Side-chain swaps in a minibinder against a response regulator

The target is a response regulator, possibly a single domain of it.

Target sequence: MISRNCLVIEDDQDFRDLLCIILIGMGFVPHTETTGTAGLRAAGTLDLALITLDLGPPDLNGLDVARQIRAHSKAPILIISAWAEPGDELKGVASGADAYLTKPFRPHMLRELVQRLCPSEPLYAPPARTEDTSTGSSAEPRSPRCRRQGRS

Starting minibinder sequence: MKSKEEYKKAIKKLQKRIKRRLKELSPKQRKFVKRIYEKGEEMLPPKGIEELKKLYEALEIVSEIIDELLR

Modelled complex:
Amino acid sequence: MISRNCLVIEDDQDFRDLLCIILIGMGFVPHTETTGTAGLRAAGTLDLALITLDLGPPDLNGLDVARQIRAHSKAPILIISAWAEPGDELKGVASGADAYLTKPFRPHMLRELVQRLCPSEPLYAPPARTEDTSTGSSAEPRSPRCRRQGRS
Amino acid sequence: MKSKEEYKKAIKKLQKRIKRRLKELSPKQRKFVKRIYEKGEEMLPPKGIEELKKLYEALEIVSEIIDELLR
């Protein structure tokens, strides 16, 4: 199984657990933080394929957190929020986030969004070494996609 | 577009299905599913067709969460 690190910044234990269940099912290895400040530290120290960021009220200004993460990371940022007011998505985009999802959400909606943000490599591309030579001439290596998984 | 009565029927049918499926979960998993549902229910708008649409959606979310837990 190939794993990819993701960061889940969510102060509510139940939503944090739900996000982790779904992301584990998609092949991620979630790292969780409960505050924006802890999330910023984690985003600065981990090599991440995805960041989910909740804009919960106590750690005010999650858009500023997104902005600060974007300043040092190219990882996709998905904002998750209970606030679905007109203009909330525009504020998310202005912060540097890549997508926006309102709570409550269906698990398949999260999966579809994450798949768009983090497209899987083909599950298998033959490596160049699988050209069984019947002989003879050297072949140019094919360039299989090799991303999607470090070895765990 | 479901009418109000169609939503009420769909909600009852989905509630019965969820009640049955909850029995397949552990007590801890049932409590987890209930907590998620309650959080979604707190966000329901006032009575009306929009309330019923949101309630139906919340129940489908619960059904999908149960699917994930039983996977």

All structures and effects on binding described here are computed predictions, and none has been measured in an experiment.

E57Y/E64W is expected to give a weaker binder than the starting design, which serves as the baseline. Both swaps replace acids on the binder's third helix with large aromatic rings. Neither design can be placed reliably on the target, so no contact explains the result.

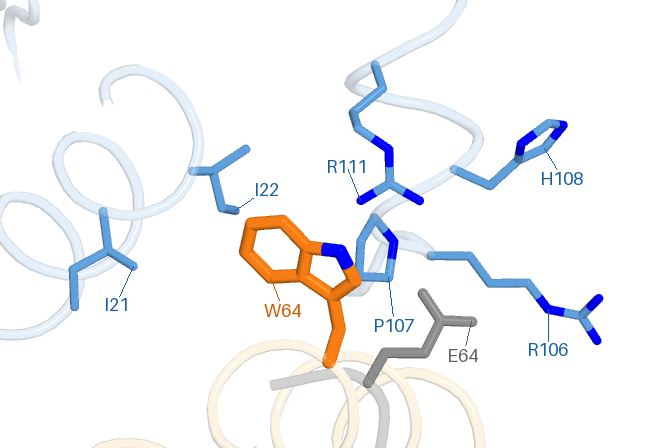
E64W with target Ile21, Ile22, Arg106, Pro107, His108 and Arg111; close-ups show the old side chain in gray, the new one in orange and target residues in blue. In every panel, a dashed line is a polar contact in that particular model; a bond that most other predictions lack is treated as absent in the text.

With M1H/E68L/L69F, predicted affinity falls. The binder's first residue becomes histidine, while the end of its third helix loses a charge and gains hydrophobic bulk. The binding mode stays uncertain, and the swaps are dropped.

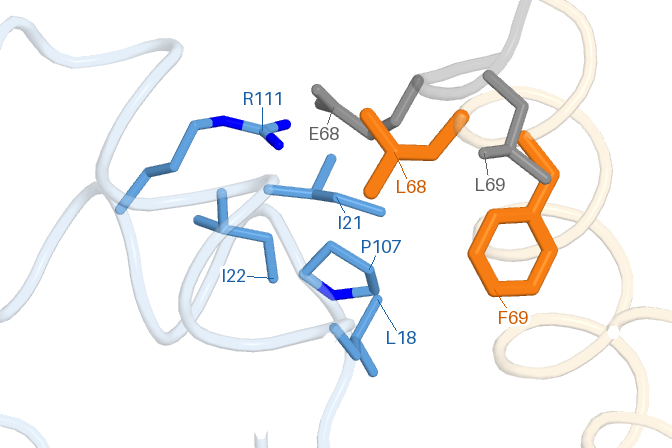
E68L/L69F with target Leu18, Ile21, Ile22, Pro107 and Arg111.

K13E/I36M/K53M is predicted to be damaging. The variant reverses a charge on the first helix, exchanges a branched side chain for a flexible one on the second, and removes a positive charge from the third. No dependable interface emerges, and the loss cannot be assigned to one swap.

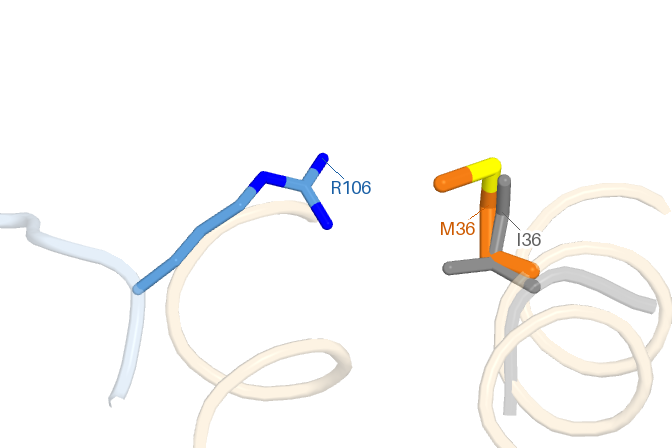
I36M with target Arg106, the old binder superimposed on the new pose.

K39A/E64Y is predicted to weaken binding. A lysine on the second helix shrinks to alanine, and binder position 64 receives another aromatic ring. Both variants with a ring there fare poorly, but each includes a second swap and neither has a trustworthy placement.

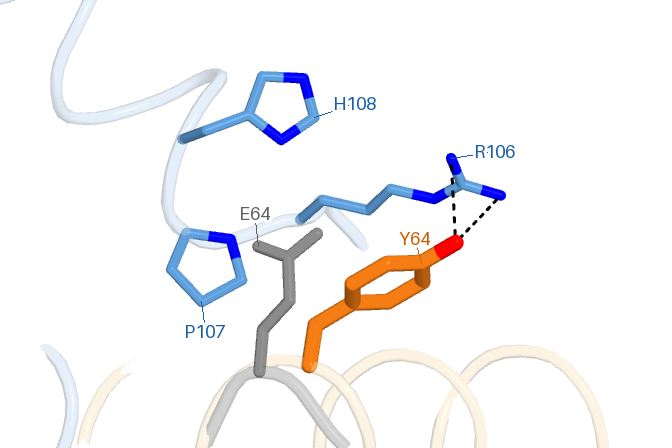
E64Y with target Arg106, Pro107 and His108.

For R35K/E64I/I65V, predicted affinity is lower. The second helix keeps a positive charge at position 35, while the third loses an acid and has its neighbouring isoleucine shortened. The modelled complex is too uncertain to supply a reason.

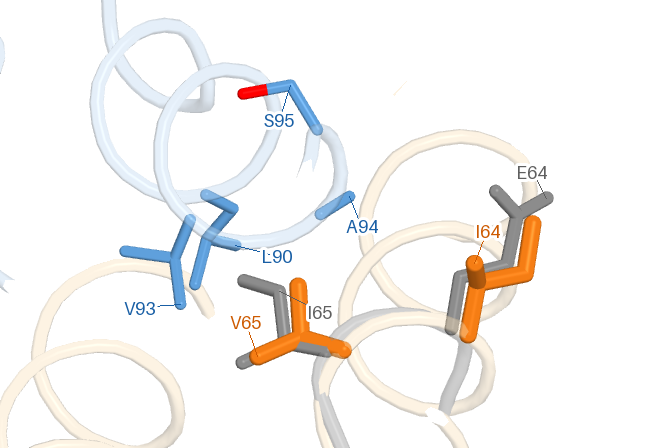
E64I/I65V with target Leu90, Val93, Ala94 and Ser95, the old binder superimposed on the new pose.

The M43L/E68Q/R71A variant is expected to be a weaker binder. It puts a branched side chain in place of a second-helix methionine and removes two charges near the binder's C-terminus. Its position on the target is unresolved, and the starting design remains the baseline.

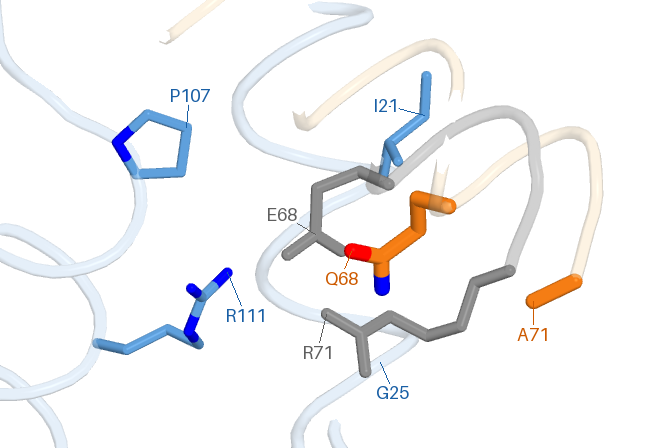
E68Q/R71A with target Ile21, Gly25, Pro107 and Arg111.

E60K is predicted to strengthen binding. With this charge reversal on the third helix, the binder adopts a credible pose. Its Ile36 rests on target Pro104, its Phe32 lies against target Phe15, and its Lys28 forms salt bridges with target Asp14 and Asp17. The new Lys60 itself sits close to target Arg106, where two positive charges would ordinarily repel. The gain belongs to this single swap, but its local contact does not explain it. E60K enters the baseline.

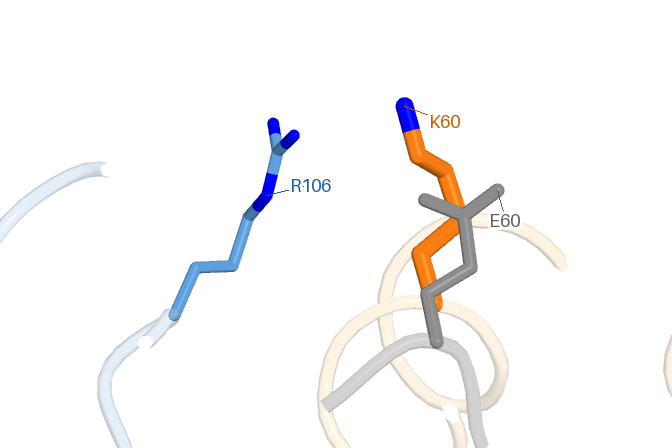
E60K with target Arg106.

With I36M/E41M, predicted affinity rises. Both swaps lie on the second helix, and the binder shifts on the target. Where Ile36 met target Pro104, Met36 now lies against target Asp14 and Phe15. Position 41 has no lasting contact before or after. Binder Lys28 loses its salt bridges and binder Phe32 leaves target Phe15. In exchange, binder Arg35 and Lys39 settle against target Asp14, and Lys39 forms a salt bridge with target Asp12.

A flexible methionine plausibly fits well against an aromatic ring, and the shifted helix presents basic side chains to an acidic patch. Still, I36M is not tested alone, and it appeared earlier in an unfavorable combination, so the credit stays with the pair. Both swaps are carried forward.

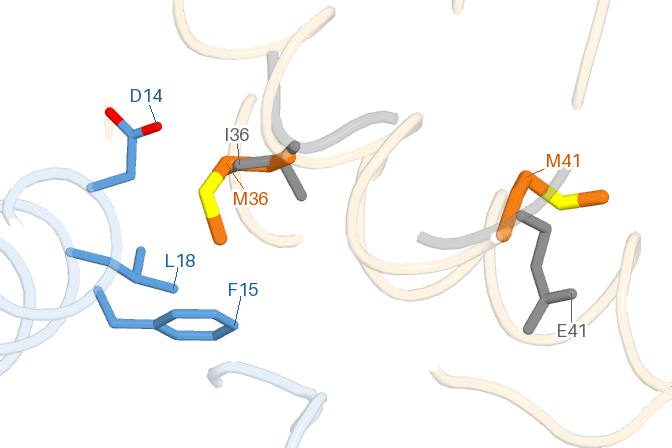
I36M/E41M with target Asp14, Phe15 and Leu18, the old binder superimposed on the new pose.

R35M/L44Y/I65V is predicted to be severely damaging. In the baseline, binder Arg35 forms a salt bridge with target Asp14, binder Leu44 reaches from a loop to target Pro104, and binder Ile65 sits against target Leu18 and Pro107. Methionine cannot keep the charge pairing, tyrosine may be too large for the leucine's place, and valine offers less nonpolar surface. Any of these could contribute, but the variant has no reliable pose in which to check them. It is discarded.

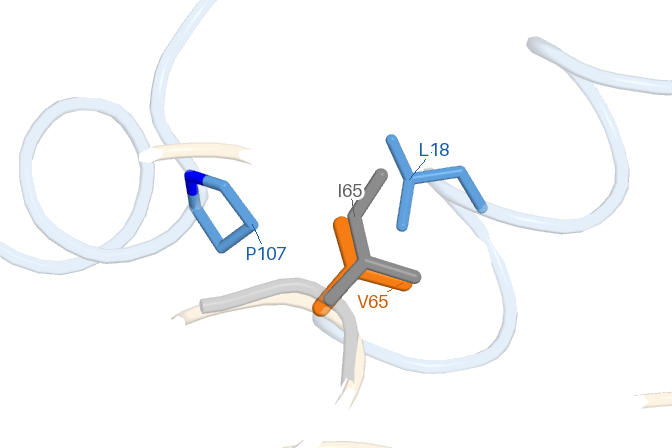
I65V with target Leu18 and Pro107, the variant superimposed on the baseline pose.

For R35A/G40R, predicted affinity falls sharply. Alanine removes the charged group that binder Arg35 offers to target Asp14. Binder Gly40, on the same helix, only grazes target Pro104, and there may be no room for arginine in that gap. The defined binding mode is lost again. Both variants that remove Arg35 from this baseline suffer badly, which suggests that its salt bridge matters, although neither isolates it.

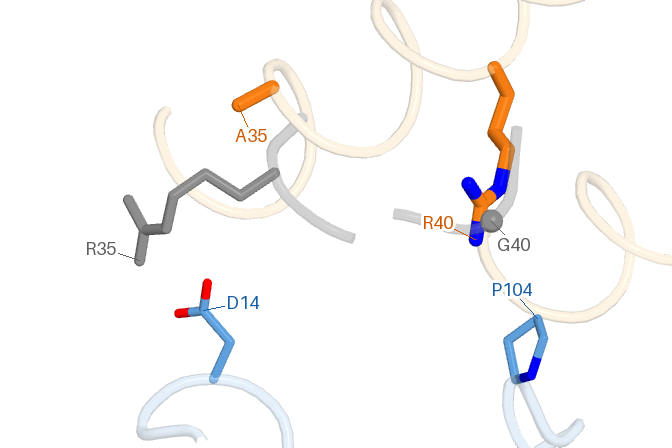
R35A/G40R with target Asp14 and Pro104, the variant superimposed on the baseline pose.

E38R/G40S/E68L is predicted to be advantageous. Binder position 38 makes no persistent contact with either side chain. Ser40 rests more fully on target Pro104 than glycine did, consistent with a small gap that a small side chain can fill. On the third helix, Leu68 keeps the contacts that Glu68 made with target Ile22 and Pro107 but gives up a salt bridge to target Arg111. Leucine may suit those nonpolar neighbours better, although it did not rescue the starting design when combined with M1H/L69F.

Elsewhere, the salt bridge to target Arg106 passes from binder Glu64 to binder Glu57, and binder Arg71 loses its contact with target Arg111. The contributions cannot be separated, and all three swaps join the baseline.

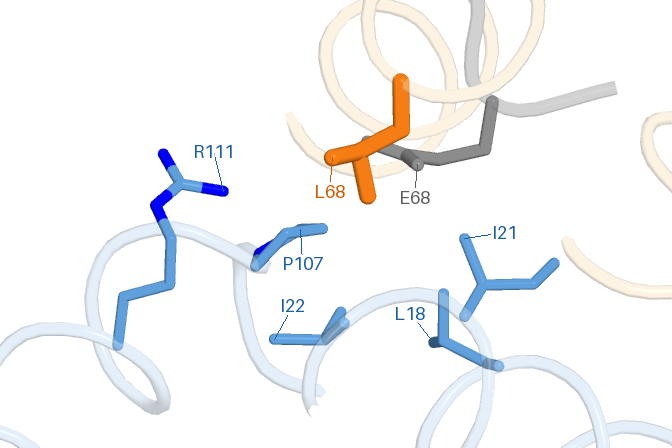
E68L with target Leu18, Ile21, Ile22, Pro107 and Arg111.

The L69F variant is expected to be a much weaker binder. Leu69, near the end of the third helix, only brushes target Ile21, yet with phenylalanine there the binder can no longer be placed with confidence. The larger, rigid ring may crowd the edge of the interface or disturb the binder's own helix packing. A light contact does not necessarily mean there is space to fill, and leucine stays.

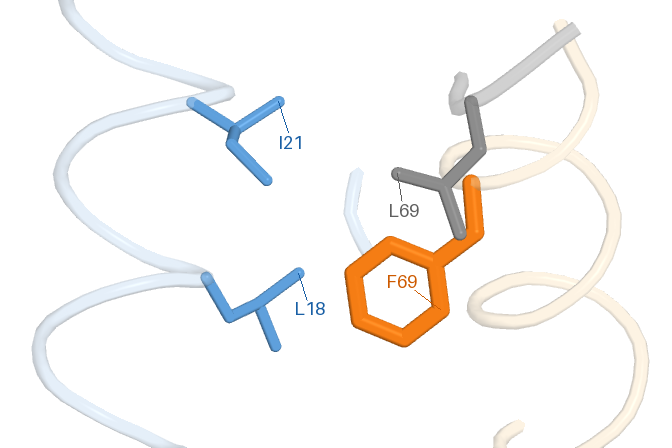
L69F with target Leu18 and Ile21.

With R17K/L69F, predicted affinity is far lower. Binder Arg17, on the first helix, has no stable contact with the target, and lysine preserves its charge. Phenylalanine again replaces the leucine beside target Ile21, and the pose again becomes uncertain. L69F alone is enough to produce such a loss, and R17K does not offset it.

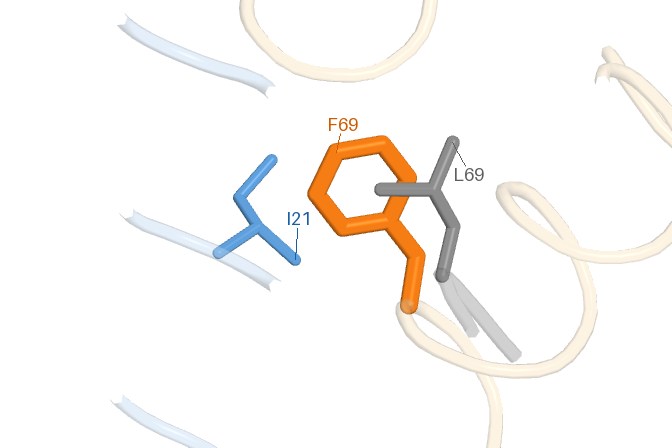
L69F with target Ile21.

K13E/E51G/R71Q is predicted to strengthen binding greatly. Position 13 is on the binder's first helix, 51 is in a loop and 71 is the C-terminal residue. None holds a contact with the target before or after, so the contacts do not account for the gain. The swaps lower the binder's net positive charge, and glycine may ease the turn leading into the third helix, but both explanations are conjecture. K13E also appeared in an unfavorable variant of the starting design, and no single swap can be credited. All three are kept.

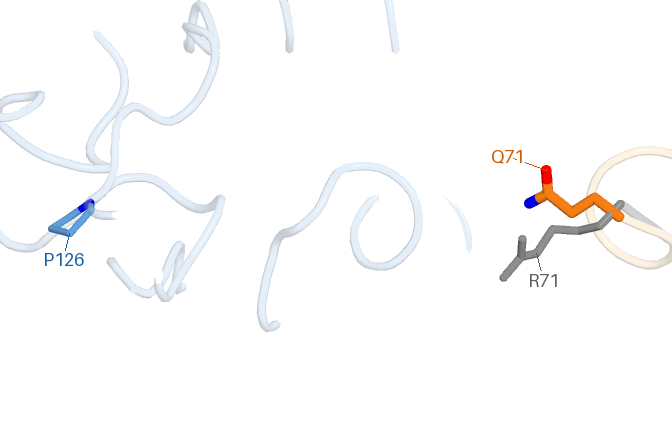
R71Q with target Pro126.

F32V/L44Y/Y56D is predicted to weaken binding greatly. In the baseline, binder Phe32 lies across target Asp14 and Leu18, binder Leu44 meets target Pro104, and binder Tyr56 lightly touches target Arg106. Valine and aspartate remove two aromatic surfaces, while tyrosine adds bulk and a hydroxyl group to a nonpolar contact. No dependable pose remains, and the variant is set aside. Both variants containing L44Y show large predicted losses, which makes that swap suspect without proving it responsible.

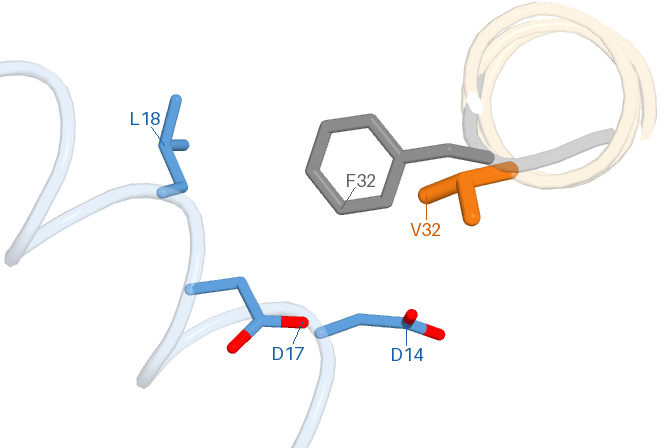
F32V with target Asp14, Asp17 and Leu18, the variant superimposed on the baseline pose.

V62A is predicted to be tolerated, with essentially no change. Neither valine nor alanine at this third-helix position engages the target consistently, so the smaller side chain appears to cost the interface nothing. With no clear gain, the baseline keeps Val62.

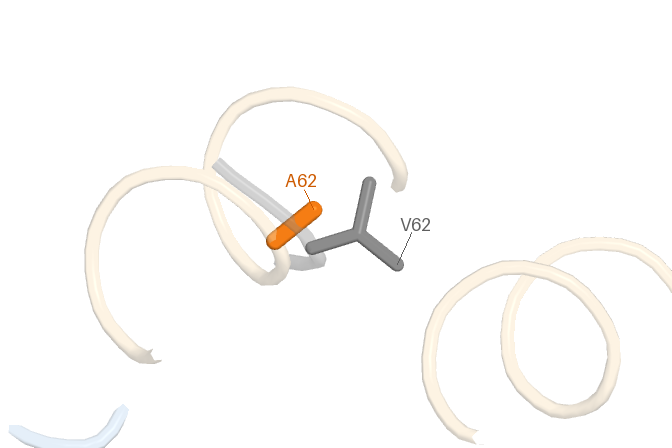
V62A, with no target residue near enough to draw.

For R21K/K47E, predicted affinity is about the same. One swap conserves a charge on the first helix, and the other reverses a charge in a loop. Neither position has a lasting partner on the target in either design, which fits the neutral result. The swaps are not retained.

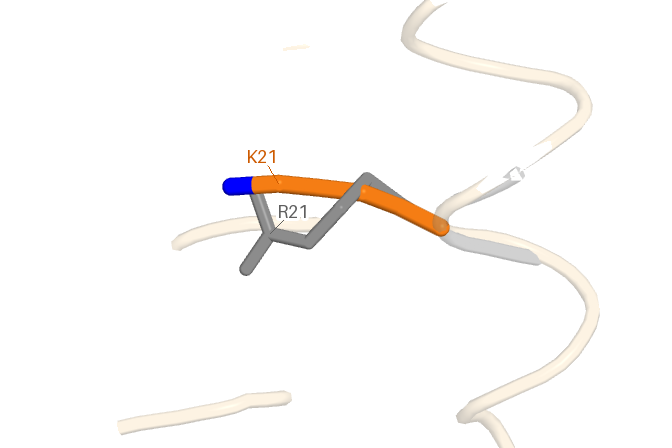
R21K, with no target residue near enough to draw.

K34E/P46G leaves predicted binding roughly unchanged. It reverses a charge on the second helix and replaces a rigid loop proline with flexible glycine. Neither site holds on to the target before or after, even though position 34 adjoins the binder's salt-bridging Arg35. Consecutive residues in a helix point in different directions, which probably explains that contrast. The baseline stands.

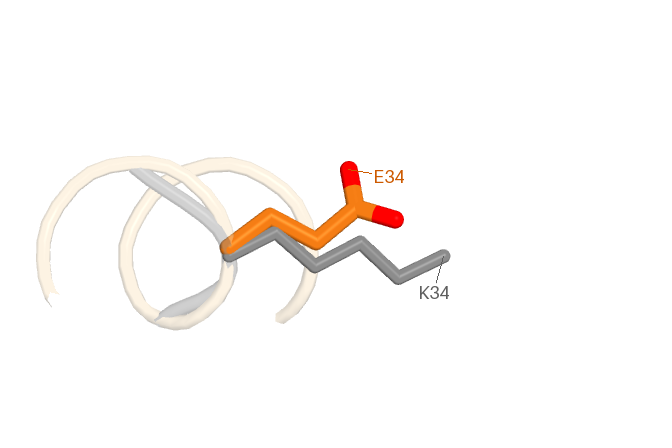
K34E, with no target residue near enough to draw.

The best design overall carries K13E/I36M/E38R/G40S/E41M/E51G/E60K/E68L/R71Q. It is expected to be a far stronger binder than the starting design, and its interface is modelled with confidence.

Final minibinder sequence: MKSKEEYKKAIKELQKRIKRRLKELSPKQRKFVKRMYRKSMEMLPPKGIEGLKKLYEALKIVSEIIDLLLQ

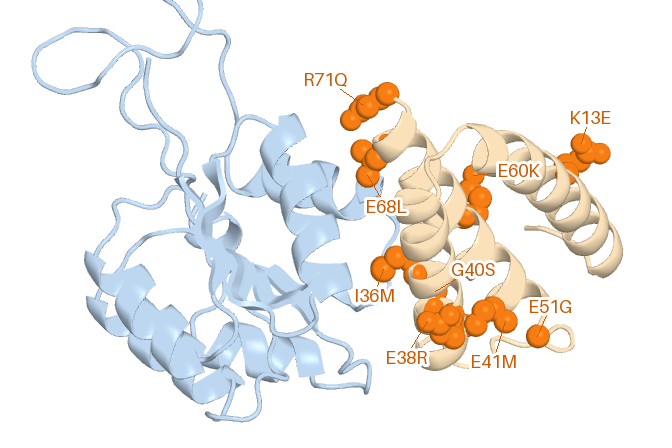
The whole final complex, with the target in pale blue, the binder in pale orange and the side chains that differ from the start as orange spheres.

The predictions favor a binder that lays two helices across the target's nonpolar surface, with complementary charges beside it. On the second helix, they favor basic side chains facing the target's acids: binder Arg35 pairs with target Asp14, and binder Lys39 with target Asp12 and Asp14. Sizeable hydrophobic residues lie alongside. Binder Phe32 covers target Asp14 and Leu18, binder Met36 meets target Asp14 and Phe15, and binder Met43 reaches target Phe15, Ala82, Lys103 and Pro104. A small serine at binder position 40 and a leucine at 44 add to the contact around that proline.

On the third helix, the favored design uses aliphatic side chains, with Ile61 against target Pro104, Phe105 and Arg106, Ile65 against target Leu18 and Pro107, and Leu68 against target Ile22 and Pro107. Acids supply the polar links. Binder Glu57 forms a salt bridge with target Arg106, while binder Glu64 lies along target Arg106 to His108 and hydrogen-bonds to that histidine, including its backbone. Lysine is preferred to glutamate at binder position 60, even though it rests against the like-charged target Arg106. Several of these residues, including binder Ile61, are supported by the modelled structure rather than by an isolated swap.

The clearest thing to avoid is phenylalanine at binder position 69. With less certainty, because the swaps come in groups, the predictions also disfavor removing binder Arg35, shrinking binder Phe32 or Ile65, and placing arginine at 40 or tyrosine at 44. Positions without target contacts often accept changes with little effect, but they are worth exploring, since K13E/E51G/R71Q brings a large predicted gain from just such sites.